Scientist: The target is bacterial large ribosomal subunit protein bL21: MLAVVKIAGKQYKVTLGDTIVVDHIDGDVGMNQSFTDVYLVKDDKSIKIGTPTVKGYSVVANISRQLKGEKIHVRRYKSKVRYRKHIGFRPHLTELTVEKIKNA

The starting design is a 93-residue minibinder: GLSPEDAELMPELQEIIPMIIGNLADTLMAGAEPKDARENAALIADIAKDITEILLDKFRRAKSTAERREFVREMRQQALDFQRKMRELRRQQ

The two are predicted to dock like this:
Amino acid sequence: MLAVVKIAGKQYKVTLGDTIVVDHIDGDVGMNQSFTDVYLVKDDKSIKIGTPTVKGYSVVANISRQLKGEKIHVRRYKSKVRYRKHIGFRPHLTELTVEKIKNA
Amino acid sequence: GLSPEDAELMPELQEIIPMIIGNLADTLMAGAEPKDARENAALIADIAKDITEILLDKFRRAKSTAERREFVREMRQQALDFQRKMRELRRQQ
């Protein structure tokens, strides 16, 4: 079973057991999060396209890691060149593992 | 072994497939930020390929011309109903 789900402003094609990295979501590692902005659900027999969401469907995902406050580490590769791909930018990201695609 | 009606039904399905893909694109773009347009276009293309393969396979695996005709009619009706529903929802917003 496959779904397209909106998480933190972006859309992801997911199946059970998939791991995705999304923009930060509050929560402790090990906690489950439920996402109801499901735009498509597909299995071998049917395709449901939402208008705009597929009513009653949700994706449940476990927070596997939190990557907040982490800087881009150059470790001063002997270069003082301000080669900055977002110097001072700390990406706040969350790793999710898809546990369920369910119809309530 | 396609009949004359089967020969007309395949082109009709091939016209309906872009309608269904357009409906998918409308749904996914409604949920997307403009800055993510390239990523969303790639996602839409990937899913459209899956949808196309499924619909063509169902058409080819049908047991009779009558089943093929009903399948094509249902797909067209669903695509049109989707578009009407989306217009109604946009007018309410």
């Amino acid at each position: 079973m496959l779904a397209v789900v909106k998480i933190a402003g972006k859309q992801y094609k997911v199946t059970l057991g998939d791991t995705i990295v999304v923009d930060h979501i509050d929560g402790d590692v090990g906690m489950n999060q439920s996402f109801t902005d499901v735009y498509l659900v597909k299995d071998d027999k049917s395709i449901k396209i939402g208008t705009p969401t597929v009513k009653g469907y949700s994706v449940v995902a476990n927070i596997s890691r939190q990557l907040k406050g982490e800087k881009i580490h150059v470790r001063r590769y002997k270069s003082k060149v301000r080669y900055r791909k977002h110097i001072g930018f700390r990406p706040h990201l969350t790793e999710l593992t898809v546990e369920k695609i369910k119809n309530a | 072994g396609l009949s004359p009606e089967d020969a007309e039904l395949m082109p009709e399905l091939q016209e309906i497939i872009p309608m269904i893909i357009g409906n998918l694109a409308d749904t996914l773009m409604a949920g997307a930020e403009p800055k993510d347009a390239r990523e969303n276009a790639a996602l839409i293309a990937d899913i459209a390929k899956d949808i196309t393969e499924i619909l063509l396979d169902k058409f080819r695996r049908a047991k009779s011309t009558a089943e093929r005709r009903e399948f094509v009619r249902e797909m067209r009706q669903q695509a049109l109903d989707f578009q009407r529903k989306m217009r109604e929802l946009r007018r309410q917003q």

Where does it sit?

Colleague: All the structures and outcomes here are computed predictions, untested by experiment. The binder lays three helices against the target's strands and loops. Helix 1 meets target Val4, Lys6, Gln11, Tyr39, Gly50 and Pro52. Helix 2 runs from target Gln11 and Lys13 toward Lys42, Lys45 and Ile47, while helix 3 covers target Ile49 and Thr51.

Scientist: Each round is compared with the incumbent, the best design so far. What does binder Leu89 to Ser do?

Colleague: Predicted affinity is about the same. Leu89, in helix 3, rests on target Thr51, whereas serine only grazes target Pro52. Binder Gly31 also loses its backbone hydrogen bond to target Gln11. Neither lost contact seems essential, and the starting design stays.

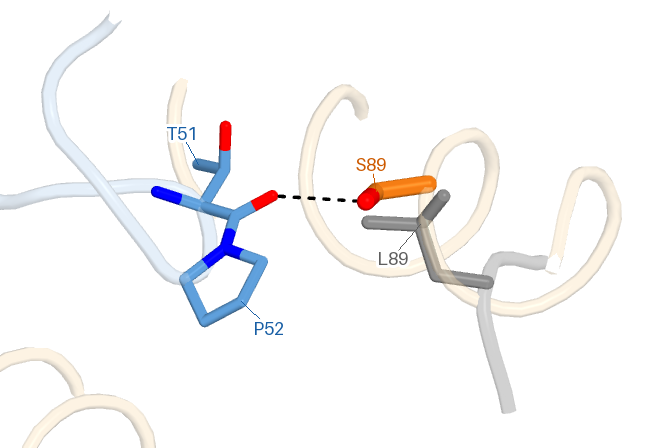
Binder Leu89 to Ser, with the old side chain in gray, the new one in orange, and target Thr51 and Pro52 in blue. Throughout, dashed lines are the polar contacts of just the one model drawn; the description keeps to bonds found in a majority of the models.

Scientist: What about binder Met86 to Tyr?

Colleague: Again, predicted affinity hardly moves. Both side chains pack against target Thr51 from helix 3, so the ring appears to offer nothing beyond what flexible methionine supplies. Met86 is kept.

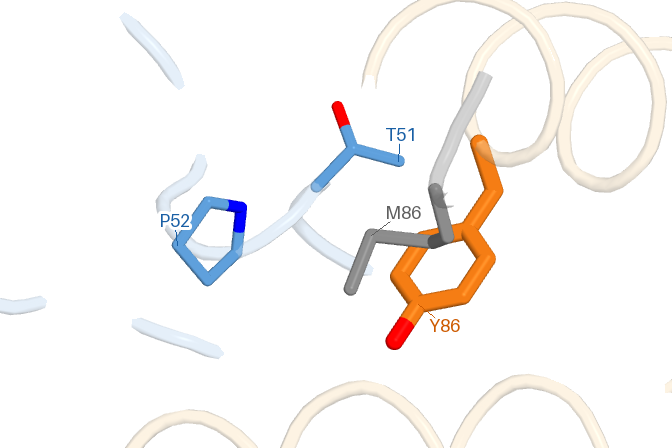
Binder Met86 to Tyr, beside target Thr51 and Pro52.

Scientist: And next door, binder Lys85 to Tyr?

Colleague: That is a predicted loss. Lys85 lies against target Thr51 and hydrogen-bonds to it. The variant cannot be placed reliably on the target, so its contacts are unknown. The rigid ring may be hard to accommodate, and lysine stays.

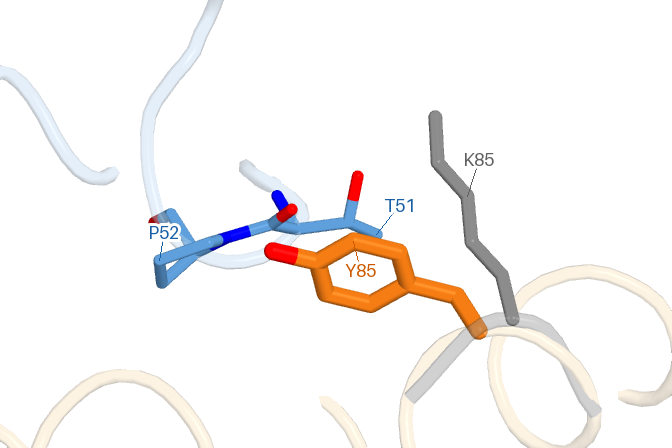
Binder Lys85 to Tyr near target Thr51 and Pro52, with the variant overlaid on the earlier design's pose.

Scientist: How does binder Lys85 to Ile compare?

Colleague: It leaves predicted affinity level with the incumbent, which stays. Isoleucine still packs against target Thr51 but cannot hydrogen-bond through its side chain, and the bond from binder Gly31 to target Gln11 goes too. Lysine's hydrogen bond therefore looks dispensable, which suggests that tyrosine's problem is size or shape.

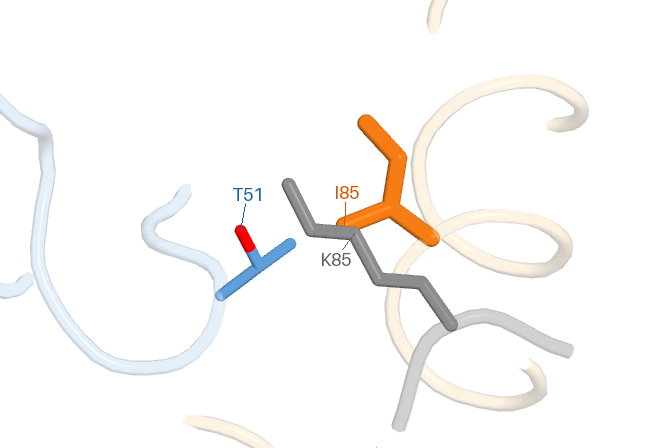
Binder Lys85 to Ile, beside target Thr51.

Scientist: In helix 2, what happens with binder Leu43 to Glu?

Colleague: Predicted affinity decreases. Leu43 lies across target Gln11 and Lys13, while the glutamate variant has no dependable placement. An acid near lysine can look attractive, but lysine and glutamine also have hydrocarbon stems, which leucine may cover better. Leu43 remains.

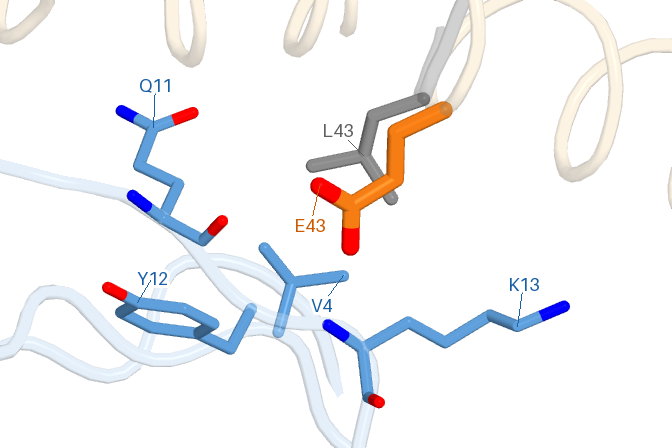
Binder Leu43 to Glu near target Val4, Gln11, Tyr12 and Lys13, with the variant overlaid on the earlier design's pose.

Scientist: Suppose binder Thr27 to Phe and Gly31 to His come together?

Colleague: The pair is expected to reduce affinity and is dropped. In helix 1, Thr27 touches target Tyr39 and Pro52 and hydrogen-bonds to the Gly50 backbone. The backbone of binder Gly31 bonds to target Lys6 and Gln11. With both rings added, the binder's position is uncertain. Phenylalanine lacks threonine's hydroxyl, but neither mutation can be blamed alone.

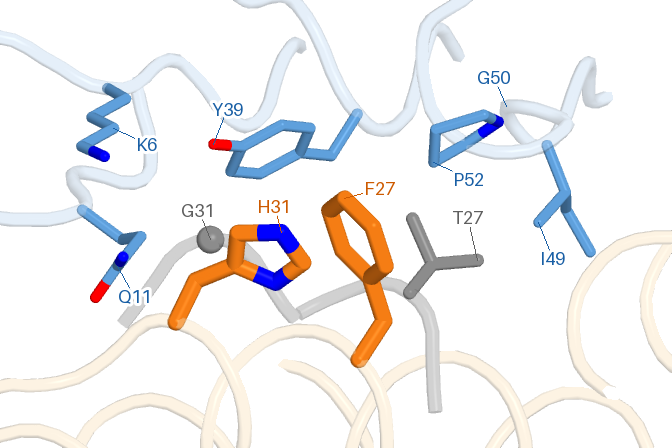
Binder Thr27 to Phe and Gly31 to His, among target Lys6, Gln11, Tyr39, Gly50 and Pro52.

Scientist: What of binder Gly31 to Gln with Phe82 to Asn?

Colleague: Together they give a predicted gain. Gln31 keeps the backbone bond to target Lys6, gives up the one to Gln11, and adds packing against Tyr39 and Pro52. In binder helix 3, Asn82 exchanges phenylalanine's packing on target Ile49 for a hydrogen bond to its backbone, while still touching Thr51. Either the added packing or the new bond could be responsible. Both mutations enter the incumbent.

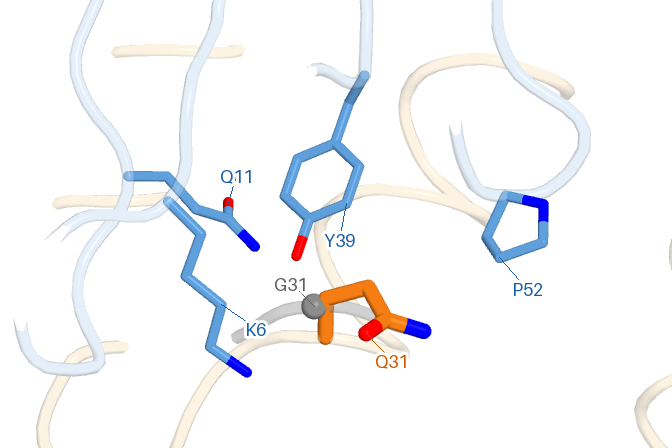
Binder Gly31 to Gln, with target Lys6, Gln11, Tyr39 and Pro52.

Scientist: On that background, what does binder Asp50 to Ile do?

Colleague: There is no appreciable change in predicted affinity. In this incumbent, Asp50 of helix 2 forms a salt bridge with target Lys13, and isoleucine packs against that lysine instead. Nonpolar contact may compensate for the lost charge pair. Asp50 is retained.

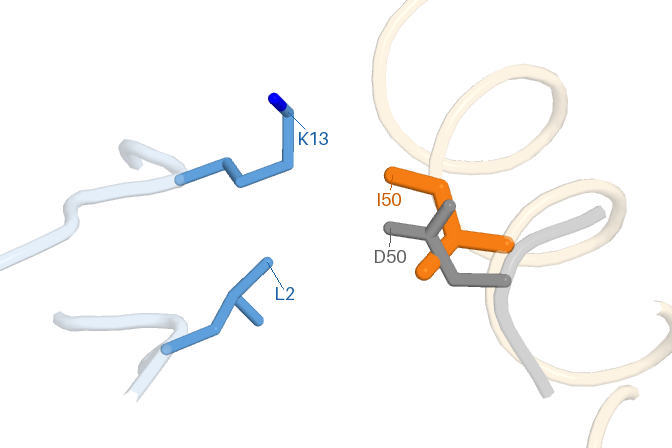
Binder Asp50 to Ile, near target Leu2 and Lys13.

Scientist: And binder Gln31 to Tyr?

Colleague: This round brings a predicted loss. Glutamine's backbone bond and packing give way to glancing contact with target Lys6, Gln11, Tyr39 and Pro52. Binder Thr27 loses its bond to target Gly50, binder Leu28 leaves target Val4, and binder Asn82 switches its bond from target Ile49 to Gly50. Binder Ile20 and Leu89 gain some packing, but the ring seems to unsettle the overall fit. Gln31 stays.

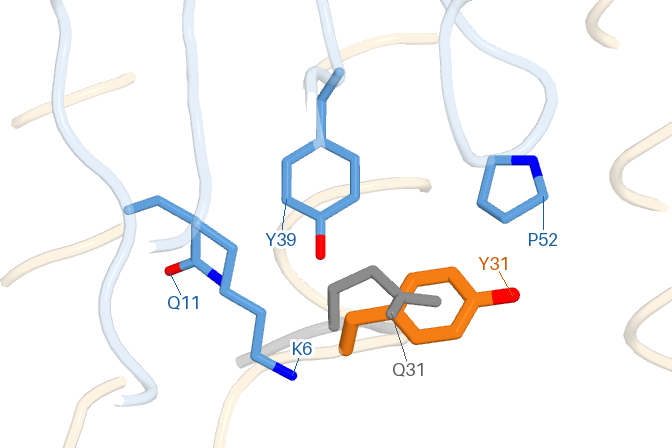
Binder Gln31 to Tyr, with target Lys6, Gln11, Tyr39 and Pro52.

Scientist: How about binder Leu28 to Pro with Leu89 to Ile?

Colleague: Predicted affinity decreases sharply, and neither is kept. Leu28 nestles against target Val4, Gln11 and Tyr39, with a backbone bond to Gln11, whereas proline meets only target Pro52. Binder Thr27 loses its packing and hydrogen bond, while binder Leu24 and Met29 pick up contacts. Binder position 89 is marginal with either residue. Proline distorting helix 1 is a plausible cause, though this round doesn't isolate it.

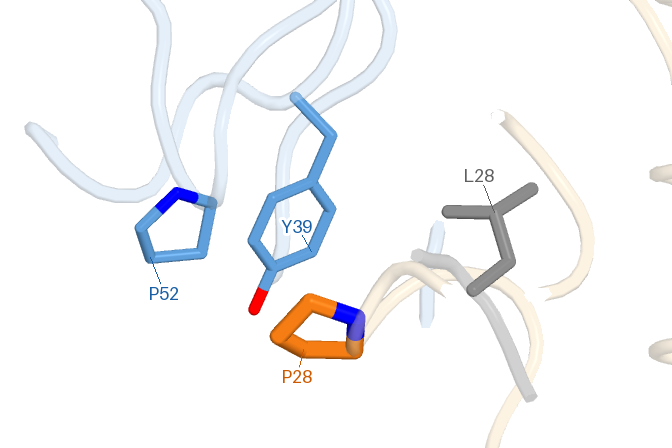
Binder Leu28 to Pro near target Tyr39 and Pro52, with the old binder overlaid on the new pose.

Scientist: What does binder Ile54 to Phe give?

Colleague: A large predicted gain. In the incumbent, Ile54 of helix 2 packs only against target Lys42. Phenylalanine keeps that contact and reaches target Asp44, Lys45, Ser46 and Ile47. Its broad, flat ring probably covers this loop and the adjoining strand ends better than a short, branched side chain can. Even a polar loop offers backbone and side-chain carbons to lie against. Phe54 is carried forward.

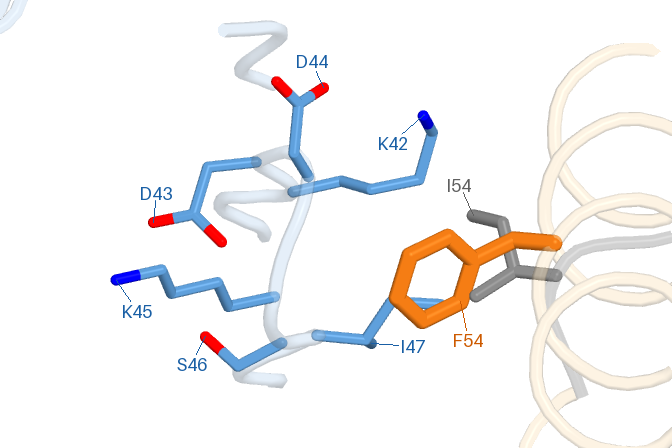
Binder Ile54 to Phe, with the target stretch from Lys42 to Ile47.

Scientist: And binder Gln78 to Ile, in helix 3?

Colleague: That mutation is expected to reduce affinity. Gln78 hydrogen-bonds to the backbone of target Ile47, while isoleucine merely brushes target Ile47 and Ile49. Binder Leu24 gains contact with target Tyr39, but binder Thr27 loses its bond to target Gly50, and binder Phe54 loses target Lys45. Glutamine's reach and amide appear useful, and it stays.

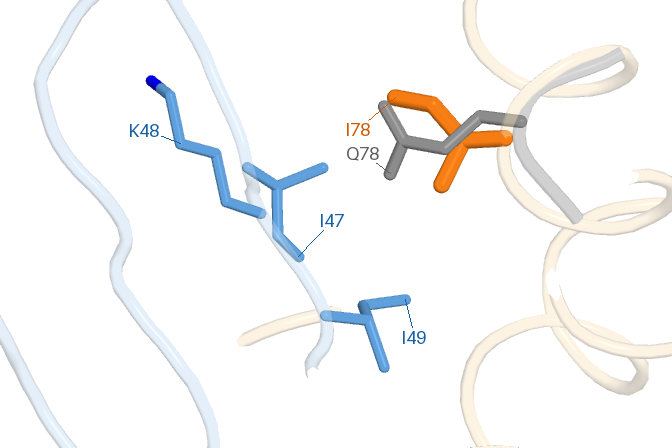
Binder Gln78 to Ile, beside target Ile47, Lys48 and Ile49.

Scientist: What comes of binder Thr27 to Tyr plus Lys85 to Leu?

Colleague: A predicted loss, so the incumbent stands. Tyr27 still touches target Tyr39 and Pro52 but lacks the bond to Gly50, while binder Leu85 preserves packing on target Thr51. Binder Leu28 and Gln31 lose their backbone bonds, and binder Leu24 leaves target Leu40. A different bond forms from Gln31 to target Lys6, as does a salt bridge from binder Glu39 to target Lys10. Since position 85 tolerates isoleucine, I suspect Tyr27, though the two effects aren't separated.

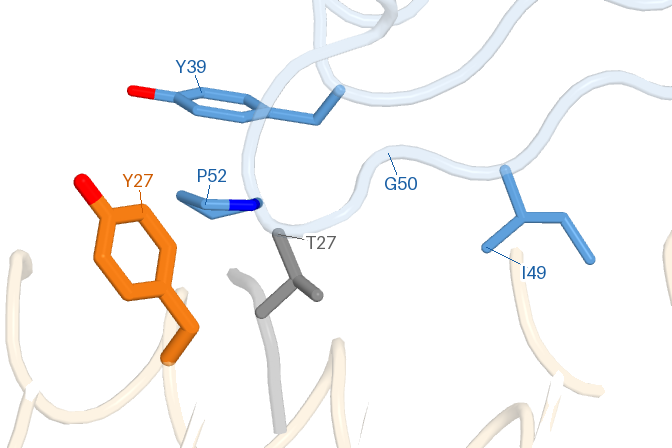
Binder Thr27 to Tyr, with target Tyr39, Ile49, Gly50 and Pro52.

Scientist: What about binder Leu28 to Tyr alone?

Colleague: It is expected to reduce affinity greatly. Leucine's packing on target Gln11 and Tyr39 and its backbone bond to Gln11 are replaced by contact with Val4. Binder Gln31 gains a bond to target Tyr39 but loses its backbone bond to Lys6, and binder Leu24 again leaves target Leu40. Taken with the proline variant, this suggests a spot closely matched to leucine, which is kept.

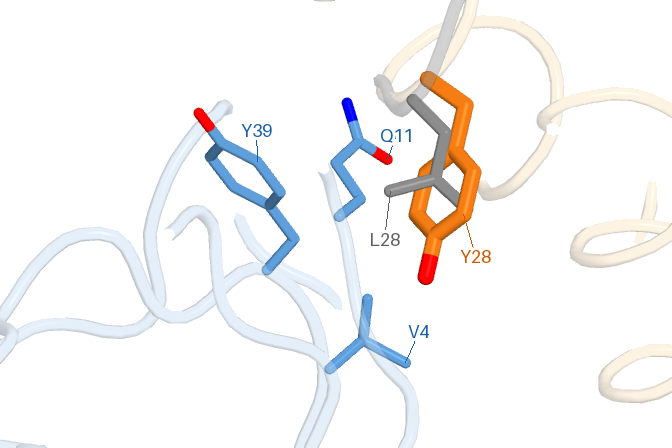
Binder Leu28 to Tyr, among target Val4, Gln11 and Tyr39.

Scientist: How do binder Asp46 to Glu and Gln78 to Phe fare together?

Colleague: Predicted affinity decreases, and both are set aside. Either acid in helix 2 forms a salt bridge with target Lys13. Binder Phe78 packs against target Ile49 and Thr51 but forfeits the bond to the target's Ile47 backbone. Binder Thr27 and Asn82 lose their bonds to the target backbone as well. The resemblance to the Ile78 variant points toward position 78, without clearing Glu46.

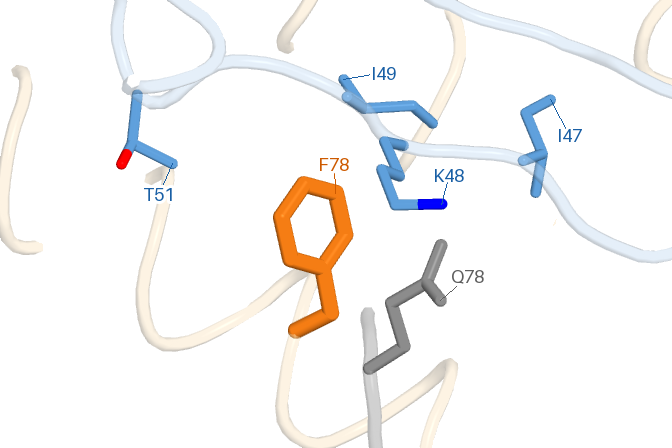
Binder Gln78 to Phe, beside target Ile47, Lys48, Ile49 and Thr51.

Scientist: And binder Lys58 to Asn?

Colleague: Predicted affinity increases. In the incumbent, Lys58 of helix 2 only skims target Asp44 and Lys45. Asparagine hydrogen-bonds to the Asp44 backbone, in the loop that binder Phe54 covers. A short amide may suit that distance better than a long, flexible amine. Asn58 joins the incumbent.

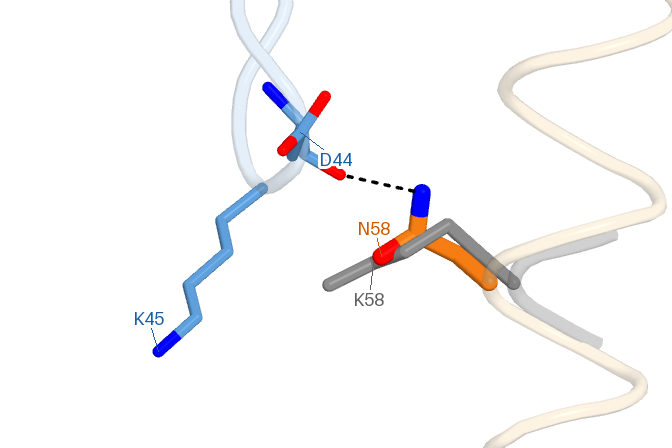
Binder Lys58 to Asn, near target Asp44 and Lys45.

Scientist: What happens with binder Ile20 to Tyr?

Colleague: Predicted affinity holds about steady. Ile20, in helix 1, scarcely reaches target Ile49, while tyrosine packs against target Ile47 and Ile49. The contacts don't explain why that extra packing brings no benefit. Ile20 stays.

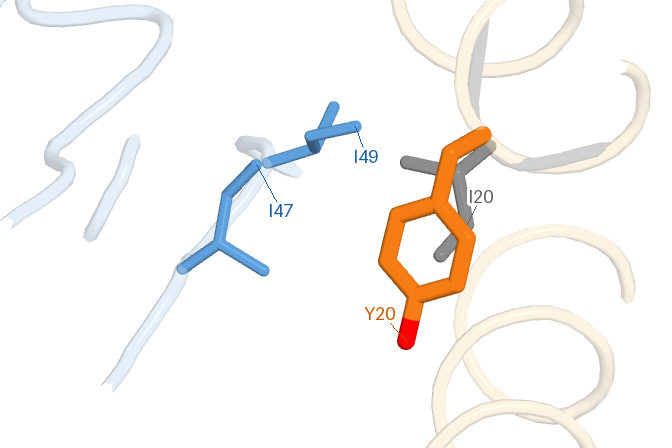
Binder Ile20 to Tyr, beside target Ile47 and Ile49.

Scientist: Which design ranks best overall?

Colleague: The one carrying Gly31 to Gln, Ile54 to Phe, Lys58 to Asn and Phe82 to Asn. It shows a large predicted gain over the start, and its interface is modelled with confidence.

Its sequence is: GLSPEDAELMPELQEIIPMIIGNLADTLMAQAEPKDARENAALIADIAKDITEFLLDNFRRAKSTAERREFVREMRQQALDNQRKMRELRRQQ

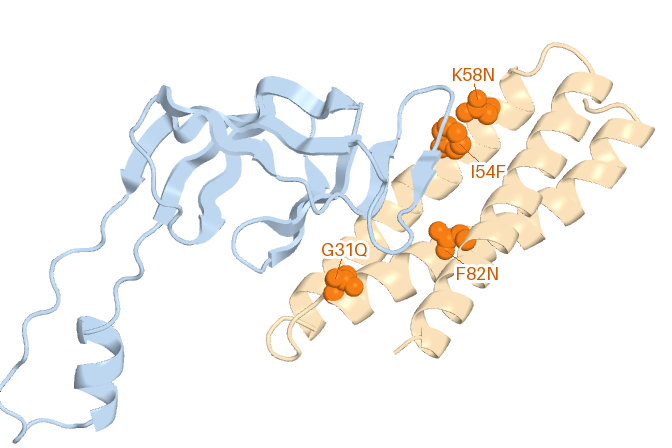
The whole final complex, with the target in pale blue, the binder in pale orange, and side chains that differ from the start as orange spheres.

Scientist: So what does this target want from a binder?

Colleague: The predictions favor fitted packing alongside hydrogen bonds to the target's backbone. On binder helix 1, that means leucine at 28 against target Val4, Gln11 and Tyr39, a small hydroxyl-bearing residue at 27 for target Gly50, and glutamine at 31 over target Tyr39 and Pro52.

On binder helix 2, they favor nonpolar Leu43 and an acid at 46 beside target Lys13, then an aromatic ring at 54 and a short amide at 58 for the loop around target Asp44. On helix 3, amides at 78 and 82 reach the backbone of target Ile47 and Ile49, although the gain from binder Asn82 and Gln31 is seen only as a pair.

Binder positions 20, 50, 86 and 89 tolerate the single mutations tried, and 85 accepts isoleucine. The predictions argue against proline or tyrosine at 28, glutamate at 43, nonpolar residues at 78, and tyrosine at 31 or 85. Rings at 27 look unfavorable too, though that evidence comes only from paired mutations.